Side-chain swaps in a nanobody against a bacterial endonuclease

The surface that this nanobody covers is made of strands, neighbouring helices and a few loop residues. It belongs to a bacterial endonuclease, of which the sequence shown may be a single domain. All structures and outcomes here are computer predictions, not laboratory measurements.

Target: MNKYYVYIMASLSGTLYTGVTDDLERRVFEHQSKLIPGFSSKYNTTRLVYYEETGDVKEAINREKQIKS

Starting nanobody: QVQLQESGGGLVQAGGSLRLSCAASGRGVSSAPMGWFRQAPGKEREFVATVSWSGGTTVYADFVKGRFTLSRDNAKNMVYLQMNSLKPEDTAVYYCGAILGDGDGSPSGLTIYWGQGTQVTVSS

In silico complex, binder last:
Amino acid sequence: MNKYYVYIMASLSGTLYTGVTDDLERRVFEHQSKLIPGFSSKYNTTRLVYYEETGDVKEAINREKQIKS
Amino acid sequence: QVQLQESGGGLVQAGGSLRLSCAASGRGVSSAPMGWFRQAPGKEREFVATVSWSGGTTVYADFVKGRFTLSRDNAKNMVYLQMNSLKPEDTAVYYCGAILGDGDGSPSGLTIYWGQGTQVTVSS
Repeated sequence: MNKYYVYIMASLSGTLYTGVTDDLERRVFEHQSKLIPGFSSKYNTTRLVYYEETGDVKEAINREKQIKS
Repeated sequence: QVQLQESGGGLVQAGGSLRLSCAASGRGVSSAPMGWFRQAPGKEREFVATVSWSGGTTVYADFVKGRFTLSRDNAKNMVYLQMNSLKPEDTAVYYCGAILGDGDGSPSGLTIYWGQGTQVTVSS
């Protein structure tokens, strides 16, 4: 079974990051460890504040776009 | 324009319950993740809970574990936080928030629109 996630990370200051992943726990750890170059290291988006799960990667990508629209 | 109005706060004894409500209006709110944050005096604002626009996915902060339940009624554009087994450390201003696109290209393209806040005070 394939699982995909649209997720939102936040900093203490309220700066947000959104993304899509098939391994939510690893991606959250990468944000907390600042292993994702650029955004998470610059804005300290280390708190998982939202996610949605789907079995379809295209739906996850569309959902990310809808949240951003 | 997005408008969020909280209600339901108040003074309650430890072990008691309160139900917070948030009335949302404005473009995009029916498709936005919404939820609650709180801020106690002298502390940073902290995440409490979020719910998807469909109501099918809810995320809670670790400290909530079974005490609070977040729900959403899209027909009324309402979000509710049922708080049970309240403790003095739950004392804070509770803010309703909606996560929406900001249109102007902030780093993520998203921002949180906040309500005015409602005070919850839990006495021992």

Residues are numbered sequentially along each chain, not by an antibody scheme. Every swap is in the binder, and each variant is built on and compared with the working design, the best so far. This is initially the starting nanobody, which the prediction cannot place reliably on the target.

1. Problem: T111A removes a hydroxyl and a branch from a CDR3 residue with no established contacts. What follows? Solution: The swap is predicted to be neutral and is not kept. The binder's placement stays uncertain, so contacts offer no explanation.

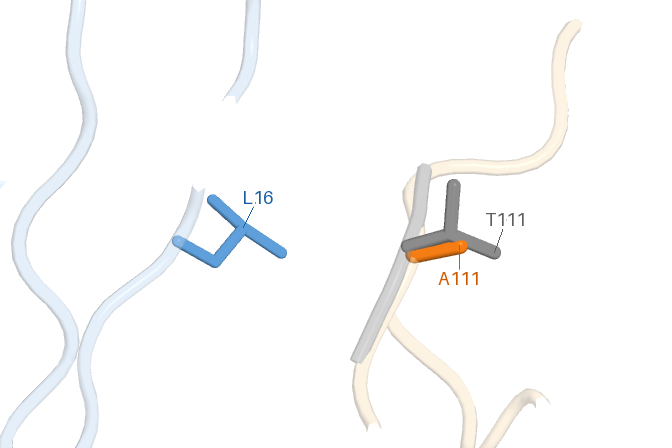
T111A beside target L16, with the old side chain gray, the new one orange and the target blue. Only one of the repeated predictions is pictured each time, with dashes for its possible hydrogen bonds; only those that persist from model to model count as bonds in the text.

2. Problem: S108G and L110G strip side chains from CDR3, where contacts are undefined. How does the pair fare? Solution: It is predicted to bind worse and is dropped. No reliable pose emerges. Lost hydrophobic surface or added flexibility could be responsible, but the swaps cannot be separated.

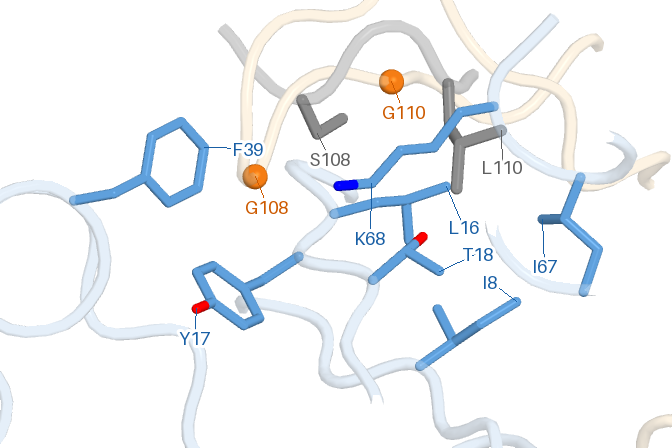
S108G and L110G near target I8, L16, T18, F39, I67 and K68.

3. Problem: T50Q puts a longer polar side chain in CDR2, where threonine has no known partner. What is the effect? Solution: It is predicted to weaken binding, so threonine stays. The pose remains unsettled and reveals no cause.

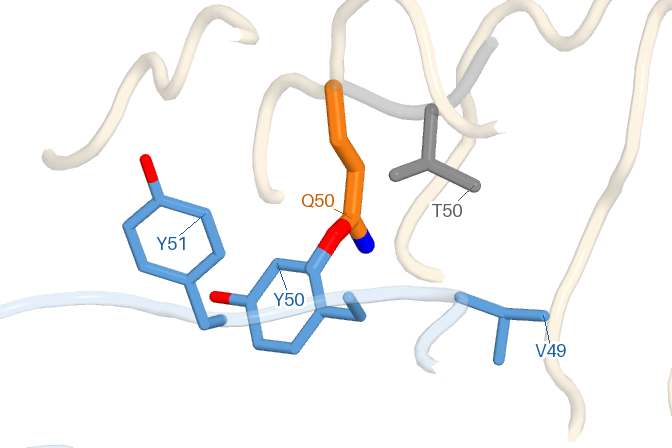
T50Q with target V49, Y50 and Y51.

4. Problem: S52I replaces a small polar CDR2 residue, its contacts also unknown, with a branched hydrocarbon. What happens? Solution: The variant comes out behind in the prediction and is discarded. Crowding or loss of the hydroxyl might matter, though no dependable structure shows it.

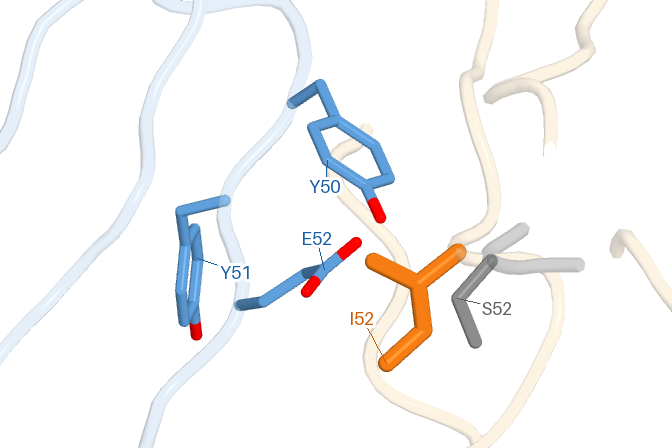
S52I with target Y50, Y51 and E52.

5. Problem: T50A shrinks the same unplaced threonine to alanine. How does that compare? Solution: It is predicted to be harmful and is dropped, again without a clear pose. Since both longer and shorter replacements lose, threonine's particular shape and hydroxyl probably count.

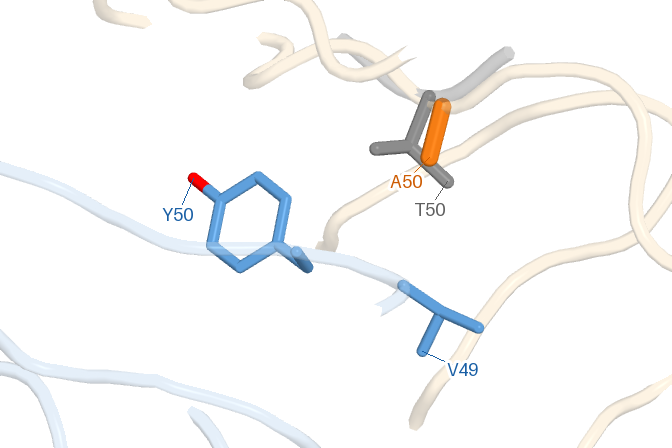
T50A with target V49 and Y50.

6. Problem: L110I moves the branch point of a CDR3 side chain whose contacts are unresolved. What results? Solution: The variant is predicted to bind better and becomes the working design. A credible pose appears, with binder I110 against target I8, L16, T18, I67 and K68. The two isomers are similarly hydrophobic, so isoleucine's shape probably suits this largely nonpolar patch better.

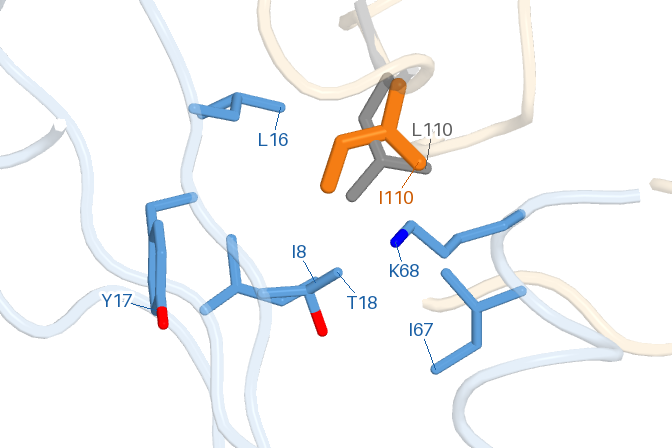
L110I among target I8, L16, T18, I67 and K68.

7. Problem: T57W and V59L enlarge two CDR2 residues. Binder T57 rests on target Y51, and binder V59 on target V49, Y50 and Y51. What is the outcome? Solution: The pair is predicted to strengthen binding greatly and is carried forward. Binder W57 now spans target Y51, E52 and E53, while binder L59 also reaches target L48. Binder S31 settles against target Q66, and binder T50 against target V49 and Y50. Fuller coverage of the strand is the likely reason, with the credit shared.

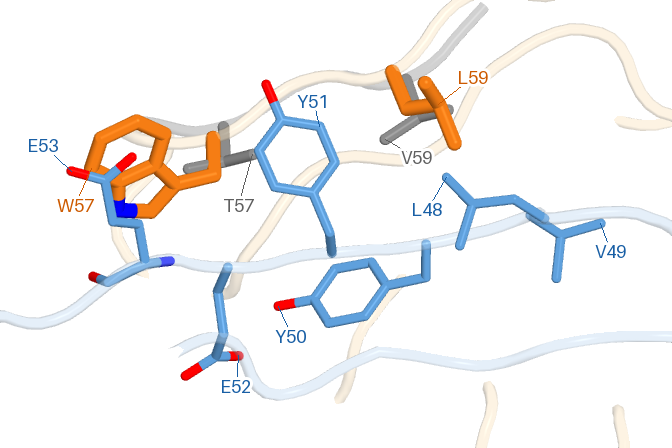
V59L and T57W along target L48 through E53.

8. Problem: L100Y and G109Q add bulk and polar groups to CDR3, where L100 grazes target I67 and G109 grazes target K68. How do they fare? Solution: The variant falls far behind in the prediction and is discarded. The binder no longer has a reliable placement. Either swap could crowd the interface, and losing glycine may strain the loop.

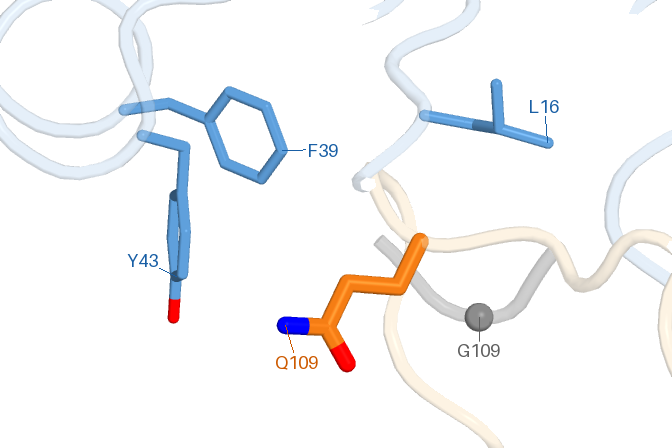
G109Q with target L16, F39 and Y43.

9. Problem: I99F and S108G both alter CDR3. Binder I99 touches target I8, while binder S108 hydrogen-bonds to the backbone of target L16 and lies against target F39. What is the net effect? Solution: The pair is predicted to be beneficial, and both swaps join the working design. Binder F99 contacts target I8, L16 and V49. Binder G108 only brushes target L16, F39 and K68, and binder I110 leaves target T18. The ring's wider hydrophobic contact may outweigh the lost hydrogen bond, although glycine could also help the loop fit.

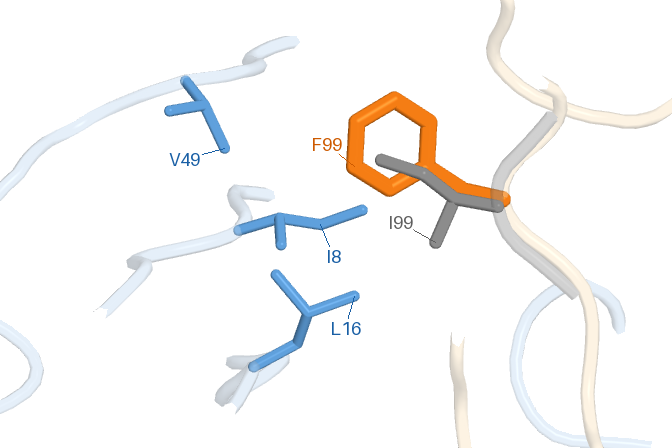
I99F with target I8, L16 and V49.

10. Problem: W53E puts an acid in CDR2, where tryptophan lightly touches target Y50 and R63. What follows? Solution: The prediction is essentially unchanged, and the swap is not kept. Glutamate makes the same faint contacts, with no salt bridge to the arginine. Binder S31 loses its hydrogen bond to target Q66 and binder I110 its contact with target I67, apparently at little cost.

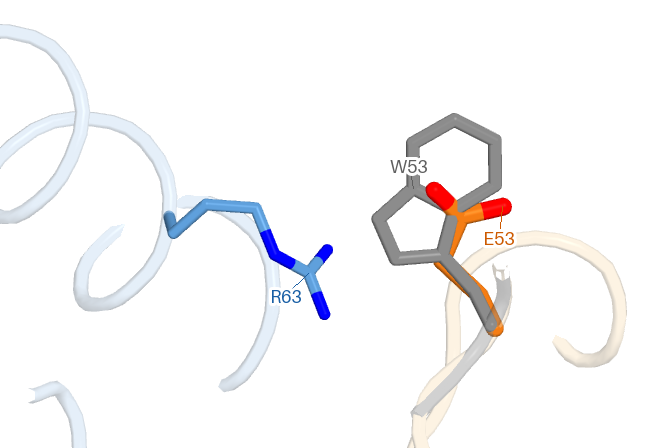
W53E beside target R63.

11. Problem: M34L in CDR1 and S54T in CDR2 are conservative swaps at positions lacking steady target contact. What do they do? Solution: They are predicted to be harmless but bring no gain and are left out. Both stay off the interface, which probably explains the result, although binder W53 now packs against target R63.

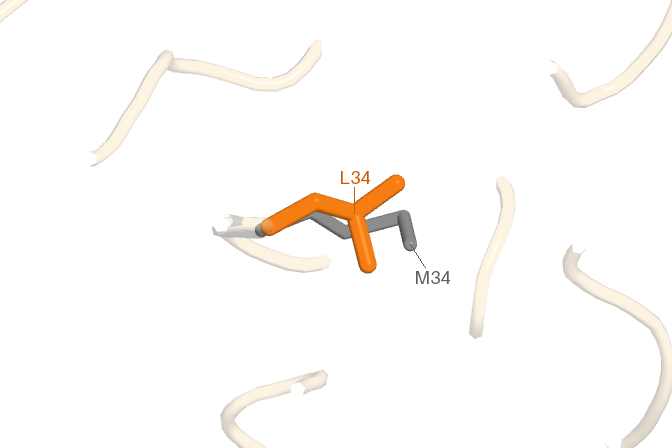
M34L, with no target residue close enough to draw.

12. Problem: T50L and I110F introduce larger hydrophobic side chains. Binder T50 hydrogen-bonds to the backbone of target V49 and touches target Y50, while binder I110 meets target I8, L16, I67 and K68. What happens? Solution: Predicted binding is much worse, and the pair is dropped. The pose becomes uncertain. Leucine cannot make threonine's side-chain hydrogen bond, and phenylalanine may overfill its site; either could be responsible.

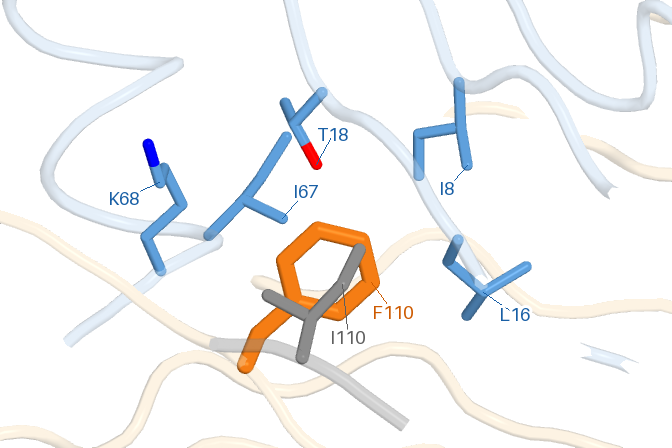
I110F overlaid on the working design's pose, with target I8, L16, T18, I67 and K68.

13. Problem: G56S and L59V alter CDR2, where G56 has no steady partner and L59 lies along target L48, V49, Y50 and Y51. How does the variant compare? Solution: It is predicted to bind worse and is set aside. Binder S56 makes no lasting contact, binder V59 falls short of target L48, and binder W57 loses a hydrogen bond to the backbone of target E53. This suggests leucine's reach matters, though serine could also disturb the loop.

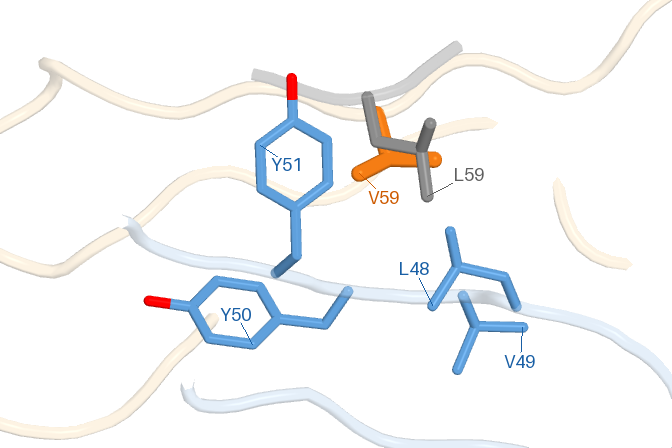
L59V with target L48, V49, Y50 and Y51.

14. Problem: W53Q places a neutral amide where binder W53 skims target Y50 and R63. What is the effect? Solution: The swap is predicted to be neutral, and tryptophan stays. Glutamine skims the same residues. Binder S31 loses its hydrogen bond to target Q66, and binder I110 its packing on target I8 and I67. Like glutamate, this suggests the ring contributes little.

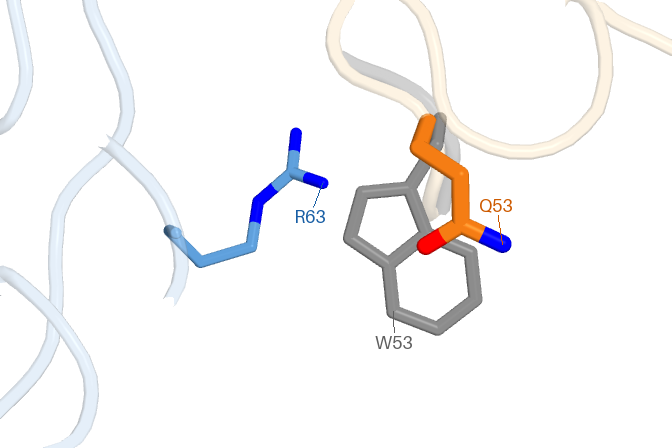
W53Q beside target R63.

15. Problem: W53R adds a positive charge where binder W53 grazes target Y50 and R63, and G108W adds a large ring where binder G108 brushes target L16, F39 and K68. What results? Solution: The pair is predicted to be strongly deleterious and is discarded. No trustworthy pose survives. Position 53 tolerates other swaps, making crowding at 108 plausible, but repulsion from target R63 cannot be excluded.

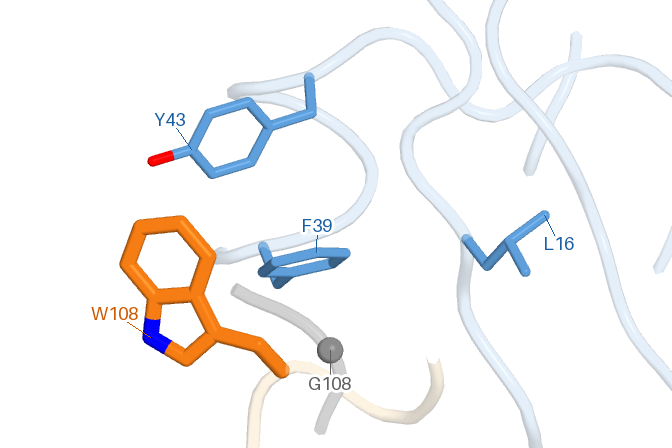
G108W with target L16, F39 and Y43.

16. Problem: L59F and G108I add bulk at two sites. Binder L59 covers target L48 through Y51, and binder G108 lies lightly against target L16, F39 and K68. How do they fare? Solution: They are predicted to weaken binding sharply and are not kept. The placement is again unreliable. A second large loss with a bulky residue at 108 hints at limited room, although the ring at 59 may also fit poorly.

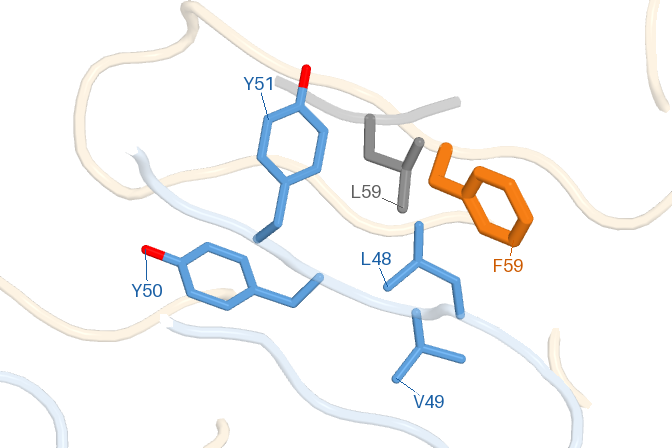
L59F with target L48, V49, Y50 and Y51.

17. Problem: P33M replaces a CDR1 proline that sits against target Y50 and I67 with a long, flexible side chain. What follows? Solution: The swap is predicted to be very harmful, and proline stays. The binder loses its defined pose. Proline's compact ring probably fits this spot and holds the loop in shape.

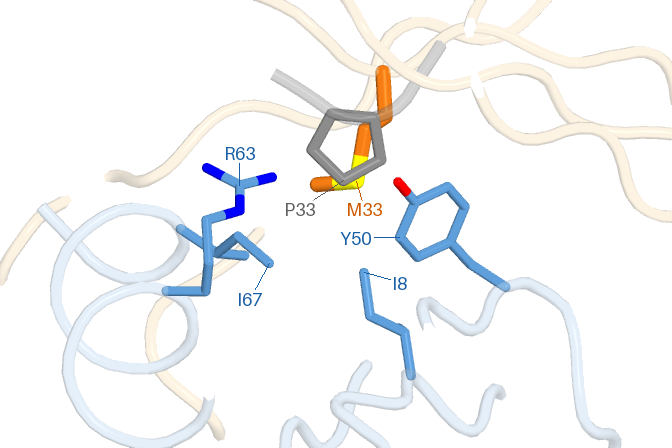
P33M with target I8, Y50, R63 and I67.

The best design overall is variant 9, carrying T57W, V59L, I99F, S108G and L110I. It is predicted to bind far better than the starting nanobody, with moderate confidence in the modelled interface.

Final nanobody: QVQLQESGGGLVQAGGSLRLSCAASGRGVSSAPMGWFRQAPGKEREFVATVSWSGGWTLYADFVKGRFTLSRDNAKNMVYLQMNSLKPEDTAVYYCGAFLGDGDGSPGGITIYWGQGTQVTVSS

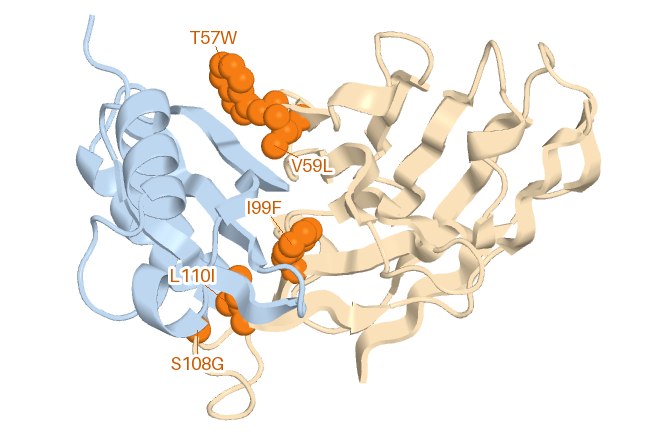
The final complex, with the target pale blue, the binder pale orange and side chains that differ from the start as orange spheres.

For this target, the predictions favor well-fitted hydrophobic side chains in two regions. Around target I8, L16, V49 and I67, they favor aromatic F99 and branched I110 in the binder. Along the target strand from L48 to E53, they favor broad W57 and aliphatic L59, supported by small polar T50 and S52. Compact binder P33 lies against target Y50 and I67.

Hydrogen bonds complete the modelled interface, joining binder T50, W57 and G101 to the backbones of target V49, E53 and I67 respectively, and binder S31 to target R63 and Q66. Binder F47, P107 and I112 add packing but are never varied, while position 53 accepts glutamate or glutamine without gain.

The predictions argue against replacing binder P33, T50 or S52 with the residues tried. They also caution against bulk at binder positions 100, 108 and 109 and phenylalanine at 59 or 110, although that evidence comes only from paired swaps.